Client: My target is a core-binding (CB) domain-containing protein from Singulisphaera acidiphila, possibly just one domain of it. The site is largely helical, with many charged side chains beside a hydrophobic loop patch.

Target: MAIPILGPEFDMASSTYDPKTGKARVFFRYGGRQCNRTVKVKSARAADALCETIDQTIADLERGRLALPPDANIVTFIVSGGTVVQNTTQAASPEAVTLADLFERYRTDSPPHLEASTRKMQEIHFRRLLEVFPLKSVKAFDKAAAQEYVSRRVKQRYRGKPIQRETIAKELKTLRQAWSWIATRCQDVTPPTFVLERVMNSTRIAERPSGA

Starting nanobody: EVQLVESGGGLVEAGGSLRLSCVASGLVPRLRSMAWFRQVPGQEREFVSHIRVANGRTYYADSVKGRFTISRDNAKNAMYLQMNELKPDDTAVYYCAAAYGNFRDLEDEELYGFWGQGTQVTVSS

The two are predicted to dock like this:
């Protein structure tokens, strides 16, 4: 009988369950690395189900059905089935407010009397921000994050044309405005810390060709 | 970072039914909005239906209300459009669309960043 030629993907996740503590240690391989994590589970059956989730998540990552975000902890992401990116033991524990959460709050609690055209422009900007940073928390959105946004956006095309730096500056301005508004209304959101002009100036220099 | 693939289009007689499918891959857990649009060549893309991922609330264009039903299967990362009582005016390329955010102007195609390749639906008289 021929042995399957598919190498490491046949190394199924496994666990050891301790009923005294309600903990299981799960083992798996991803990207050529051996990984493990100890988690609380309610039963040996739950530990087995977790291993199935791990196997399914790894398969989805390898097939491209699921993408590993650049800021994810690999072990946390895989153990959660692709839903948790922080290095915490609380699945479904609230992360810090994300950009998506901020924009959802703004959608339901925006400044009064916004013109429809202004609201549409803001929502287009929110879409662009979320496509670059689908997982980014507001708390982590500092000067370096804003600089990264500029660097990634200048490489994108819209209808075959480069994205203009003025457009990118307007997107970040919209973020700061929406963020500042929500910060005055929500106790768990601190005001923005980056200075737009400084971000735009620093990335102009950083975009110079190699040899700098 | 999200790829969408439609299927289920085809030729059907007026009054018939079709079910379109859209399978999502990539960073699917961050999707908050999914929608169907349609386009007749040479015309603007037209909103058909929208679903909010978190609570399943649905929205429909007036031209399809009562005939079309949007739904999701979270286990399969799939969205469906059940199309009943099809009319020749429903002939179009149907597109699946998705976004990481929820927006007030959910009928505006500019608010969706991820699109499928489209599937042809043709309704003969």
């Amino acid at each position: 009988m021929a042995i399957p030629i598919l190498g490491p993907e046949f190394d199924m996740a496994s666990s050891t369950y301790d009923p005294k503590t309600g903990k299981a240690r799960v083992f798996f391989r991803y990207g050529g690395r051996q990984c493990n994590r100890t988690v609380k589970v309610k039963s040996a059956r739950a530990a087995d189900a977790l291993c199935e989730t791990i196997d399914q998540t790894i398969a989805d990552l390898e097939r491209g059905r699921l993408a590993l975000p650049p800021d994810a902890n690999i072990v946390t992401f895989i153990v959660s089935g692709g839903t948790v990116v922080q290095n915490t033991t609380q699945a479904a524990s609230p992360e810090a407010v994300t950009l998506a959460d901020l924009f959802e709050r703004y959608r339901t609690d925006s400044p009064p009397h916004l013109e429809a055209s202004t609201r549409k422009m803001q929502e287009i900007h929110f879409r662009r921000l979320l496509e670059v940073f689908p997982l980014k928390s507001v708390k982590a959105f500092d000067k370096a994050a804003a600089q990264e946004y500029v660097s990634r956006r200048v490489k994108q095309r819209y209808r075959g044309k480069p994205i203009q730096r003025e457009t990118i500056a307007k997107e970040l301005k919209t973020l700061r405005q929406a963020w500042s508004w929500i910060a005055t209304r929500c106790q768990d959101v601190t005001p923005p810390t980056f200075v737009l002009e400084r971000v735009m100036n620093s990335t102009r220099i950083a975009e110079r060709p190699s040899g700098a | 970072e999200v790829q969408l693939v439609e299927s289920g289009g085809g030729l059907v007689e007026a009054g018939g039914s079709l079910r379109l499918s859209c399978v999502a891959s990539g960073l699917v857990p961050r999707l908050r909005s999914m929608a169907w649009f349609r386009q007749v060549p040479g015309q603007e893309r037209e909103f058909v239906s929208h679903i909010r991922v978190a609570n399943g609330r649905t929205y429909y264009a007036d031209s399809v209300k009562g005939r079309f039903t949007i739904s999701r299967d979270n286990a399969k990362n799939a969205m469906y459009l059940q199309m009943n009582e099809l009319k020749p005016d429903d002939t179009a390329v149907y597109y699946c669309a998705a976004a990481y955010g929820n927006f007030r102007d959910l009928e505006d195609e500019e608010l969706y960043g991820f699109w499928g390749q489209g599937t042809q639906v043709t309704v003969s008289s």

Consultant: All structures and outcomes here come from computation, not experiment. Mutations are always in the binder, and each variant is compared with the parent, the best design so far.

Client: What does R52Y do? In CDR2, R52 sits near the similarly charged target R107.

Consultant: Predicted affinity is much lower, and no reliable binding mode emerges. Removing a repulsion ought to help, so the contacts don't explain this.

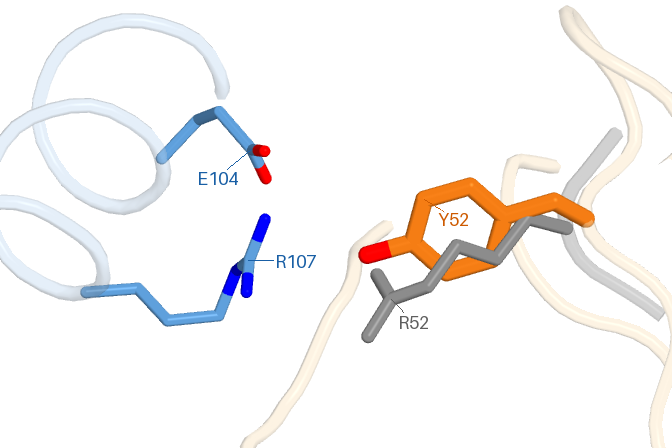
R52Y near target E104 and R107, with the old side chain gray, the new orange and target residues blue. Throughout, dashed lines are the polar contacts of just the one model drawn; the text goes by what most predictions agree on, which may be fewer bonds.

Client: And N102T/F103M/R104D in CDR3? N102 hydrogen-bonds to target E104, F103 rests against target E123 and R127, and R104 contacts target R107, R119 and E123.

Consultant: It gives far lower predicted affinity and no dependable pose. No single mutation can be blamed.

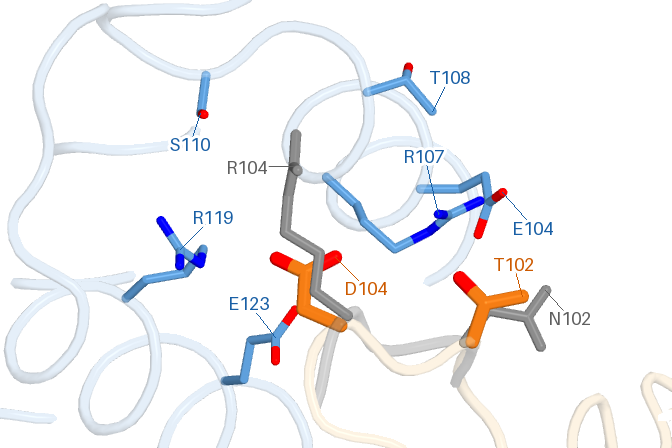
R104D and N102T near target E104, R107, R119 and E123.

Client: What about G26W/D105S/L111D? G26 has no lasting contact, D105 grazes target K120 and E123, and L111 lies against target E123 and I124.

Consultant: Predicted affinity falls steeply, leaving the placement uncertain. Burying aspartate beside hydrophobic target I124 may contribute.

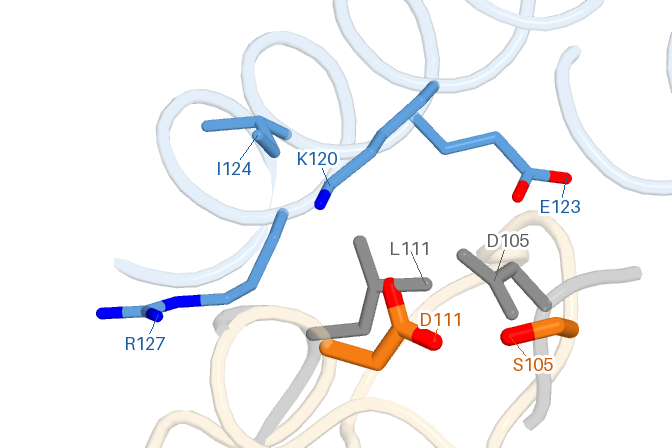
L111D and D105S near target K120, E123 and I124.

Client: N102T/D108S? N102 bonds to target E104, and D108 forms a salt bridge with target K120.

Consultant: Predicted affinity is higher, so this becomes the parent. In a shifted pose, T102 packs against and hydrogen-bonds to target R107, and S108 hydrogen-bonds to target K120. Binder R32 gains a salt bridge to target E104, while binder F103 leaves target R127. The new polar network probably helps, though neither mutation is isolated.

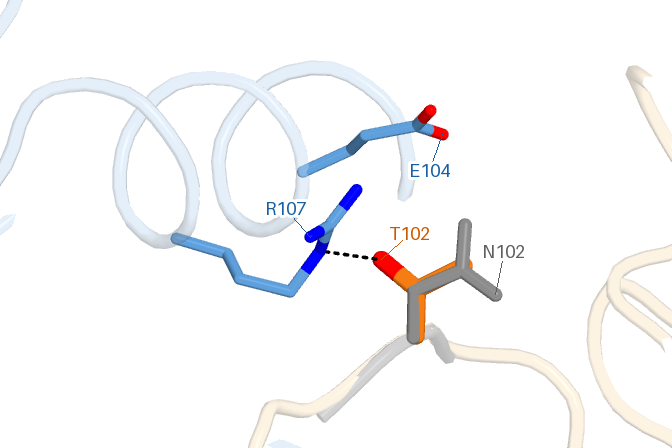
N102T beside target E104 and R107.

Client: R104D alone? The arginine lies against target R107 and R119, bonds to the former's backbone, and uses its own backbone to bond to target E123.

Consultant: Much lower predicted affinity, with no convincing pose. An acid looks suited to two arginines, but in this parent the long side chain's contacts seem to matter more.

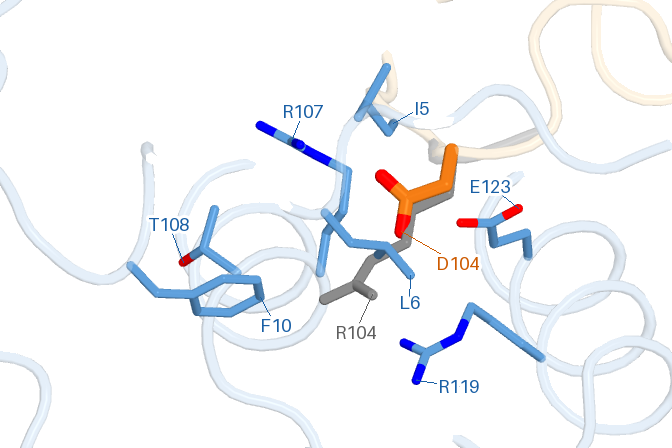
R104D near target R107, R119 and E123.

Client: And F103I/R104D/E107R? Binder F103 touches target E123, R104 has those same contacts, and binder E107 has no stable partner.

Consultant: Again predicted affinity is far lower and the pose unresolved. R104D could suffice to explain that.

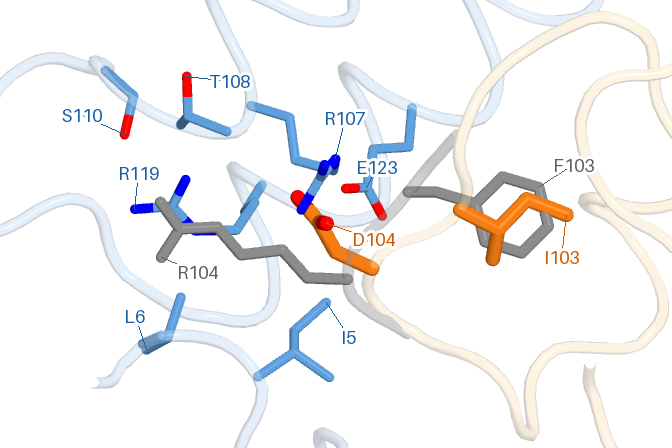
R104D and F103I near target R107, R119 and E123.

Client: How about R30A/E107P/L111V? R30 in CDR1 leans on target L135, E107 is unpartnered, and L111 covers target E123 and I124.

Consultant: Predicted affinity is lower. A30 still reaches target L135, but V111 misses target I124, and P107 finds no partner. The binder shifts, losing T102's packing and S108's hydrogen bond, perhaps because proline constrains CDR3.

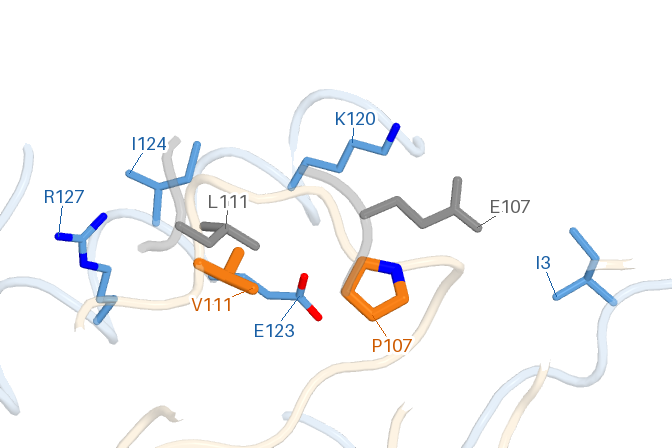
L111V and E107P near target K120, E123 and I124.

Client: R32V/G113E? R32 contacts target A100 and forms salt bridges with target D101 and E104; G113 skims target R127 and E131.

Consultant: There is a large drop in predicted affinity, with no trustworthy pose. Valine cannot pair with those acids, a plausible cause.

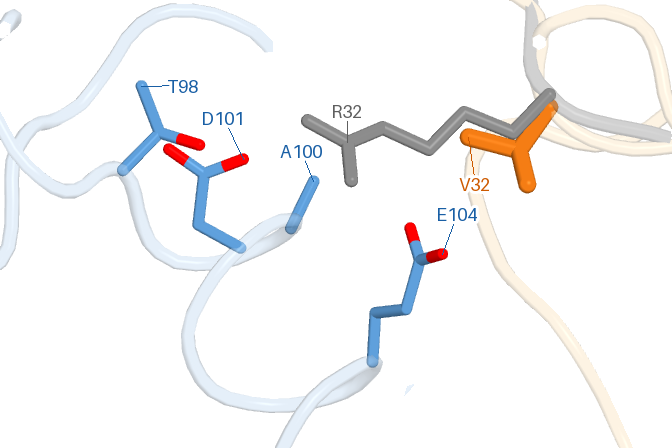
R32V near target A100, D101 and E104.

Client: What of Y100L/Y112F? Y100 lies across target L130, E131 and P134, while Y112 brushes target R127.

Consultant: Predicted affinity is much lower and the placement unclear. Leucine may be a poor substitute for the broad ring, although Y112F could contribute.

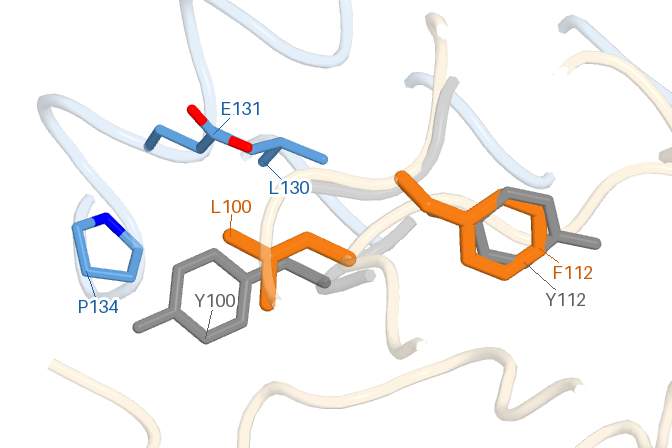
Y100L and Y112F with target L130, E131 and P134.

Client: R30W/R52Q/R104D? These arginines sit by target L135, R107 and the R107/R119 pair, respectively.

Consultant: This has far lower predicted affinity and no settled pose. R104D already harms this parent, so little follows about the other two.

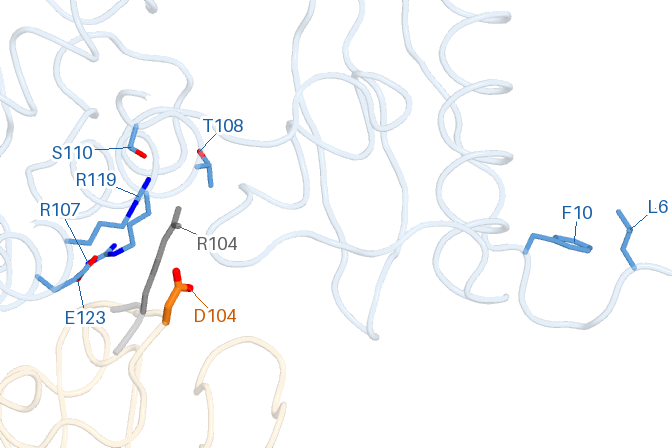
R104D facing target R107, R119 and E123.

Client: And D105S alone? In this parent, D105 forms a salt bridge with target K120.

Consultant: Predicted affinity rises, and the mutation is carried forward. S105 nestles against target K120 and hydrogen-bonds to target E123, including through backbone; binder S108 also packs against that lysine. Serine probably suits the neighbouring glutamate better than another acid does.

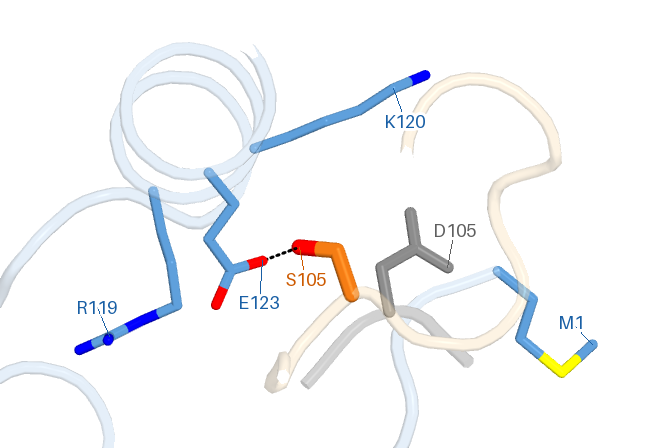
D105S beside target K120 and E123.

Client: What about G101F/R104D/L111V? G101 hardly reaches target L130, R104 contacts target R107, R119 and E123, and L111 touches target E123 and I124.

Consultant: Higher predicted affinity makes this the parent. The pose shifts, and F101 settles among target E123, F126, R127 and L130. D104 forms salt bridges with target R107 and R119, V111 retains only target E123, and T102 loses its hydrogen bond to target R107. The added ring, or the earlier removal of binder D105's charge, may let the aspartate work, but no variant separates these effects.

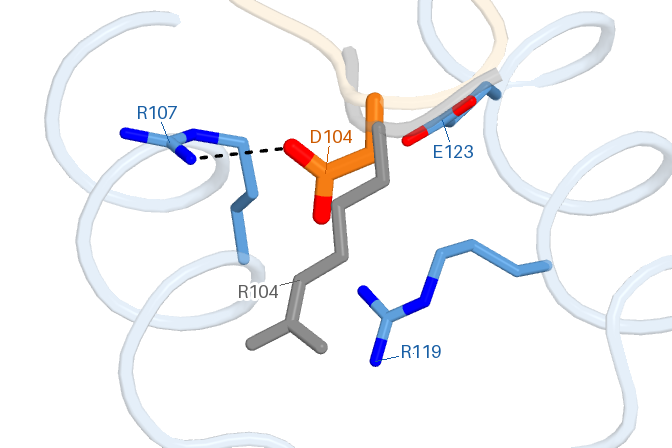
R104D with target R107, R119 and E123.

Client: F103S? That binder ring rests only on target E123.

Consultant: Predicted affinity is much lower, with no reliable pose. That contact hardly explains so large a loss; the ring may also shape CDR3.

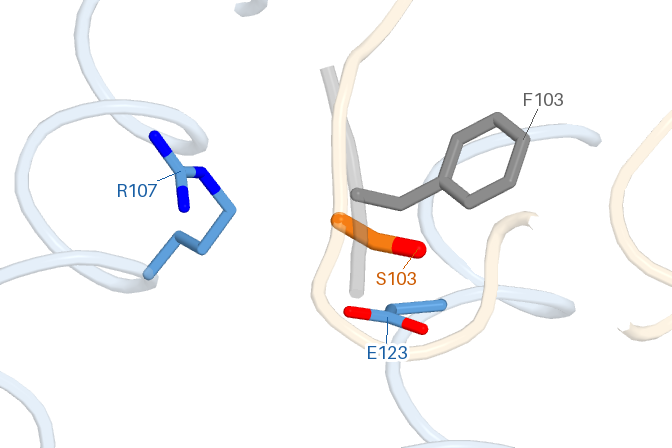
F103S near target R107 and E123.

Client: G113L? The glycine only skims target R127 and E131.

Consultant: It lowers predicted affinity. Leucine packs against both and V111 reaches target I124, but the binder moves and its E110 loses a salt bridge to target K120. The bulk seems to displace more than it adds.

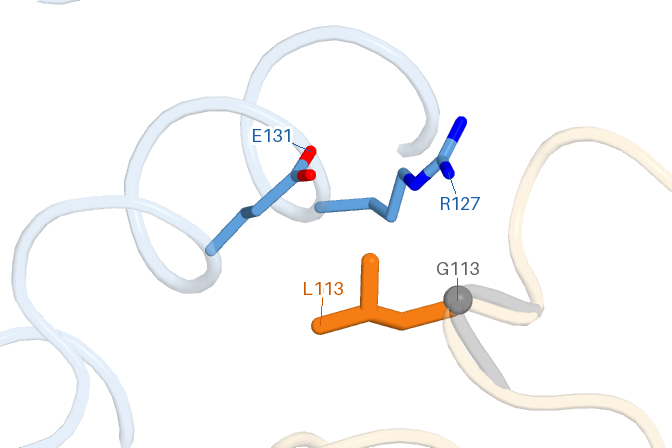
G113L beside target R127 and E131.

Client: And F103G/D104E? Binder F103 touches target E123, and D104 bridges target R107 and R119.

Consultant: Predicted affinity ends up far lower. G103 makes little contact, and binder E104 keeps a salt bridge only to target R107. The shifted pose also pulls binder R32 from target A100 and D101. Given F103S, the missing ring is a likely contributor.

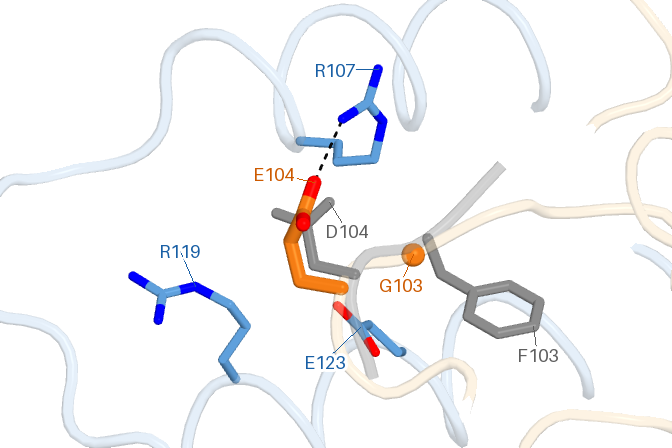
D104E and F103G near target R107, R119 and E123.

Client: D104S/S105D/V111L? D104 pairs with the two target arginines, S105 contacts target K120 and E123, and V111 touches target E123.

Consultant: The variant has lower predicted affinity. S104 lacks both salt bridges, and D105 scarcely meets target E123. Those losses apparently outweigh L111 reaching target I124 and T102 bonding to target E104 and R107.

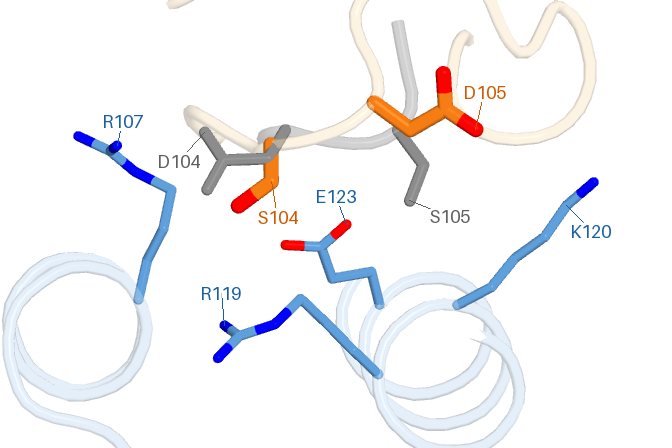
D104S and S105D near target R107, R119, K120 and E123.

Client: How about R52L/F101L/G113A? R52 is near target R107, F101 sits among target E123, F126, R127 and L130, and G113 grazes target R127 and E131.

Consultant: Predicted affinity drops sharply. L52 has no lasting contact, A113 touches target E131, and L101 trades target E123 and R127 for target A100 and F103. The binder shifts, and its R32 loses the salt bridge to target D101. That rearrangement may be the cost, but any of the mutations could drive it.

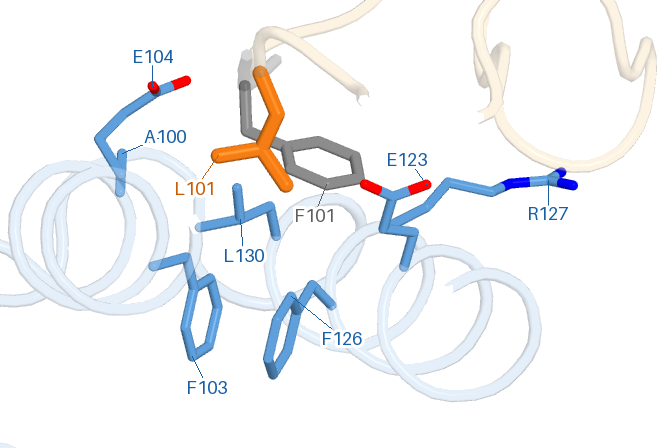
F101L among target A100, F103, E123, F126, R127 and L130.

Client: Which design is best overall?

Consultant: The one carrying G101F/N102T/R104D/D105S/D108S/L111V, whose predicted affinity is much higher than the starting nanobody's, with a confidently modelled interface.

Its sequence: EVQLVESGGGLVEAGGSLRLSCVASGLVPRLRSMAWFRQVPGQEREFVSHIRVANGRTYYADSVKGRFTISRDNAKNAMYLQMNELKPDDTAVYYCAAAYFTFDSLESEEVYGFWGQGTQVTVSS

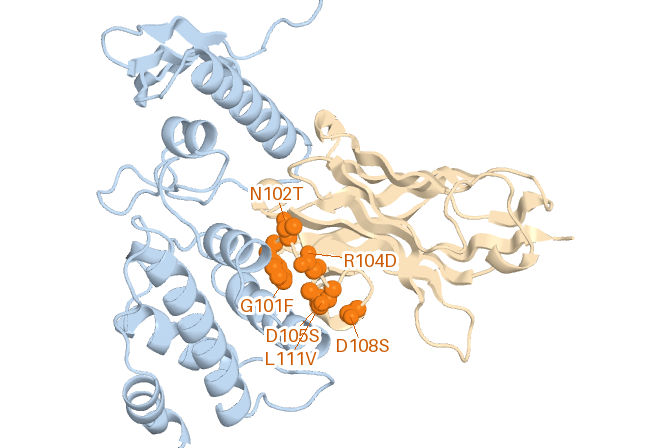
The final complex, with the target pale blue, the binder pale orange and mutated side chains as orange spheres.

Client: So what does this target want from a binder?

Consultant: The predictions favor a CDR3 combining aromatic packing with well-placed polar groups. Binder Y100 covers target L130 and P134, F101 sits by target F126 and L130, and F103 rests on target E123. With these in place, they favor aspartate at binder 104 for target R107 and R119, and small hydroxyl side chains at binder 102, 105 and 108. Binder E110 pairs with target K120. In CDR1, they favor keeping R32 opposite target D101, while L27 and R30 lie against target L135.

They disfavor shrinking the binder's aromatics, enlarging its G113, or replacing its R52, despite the apparent repulsion. They also disfavor R104D without the surrounding CDR3 changes: complementary charge seems to help only when the loop can position it.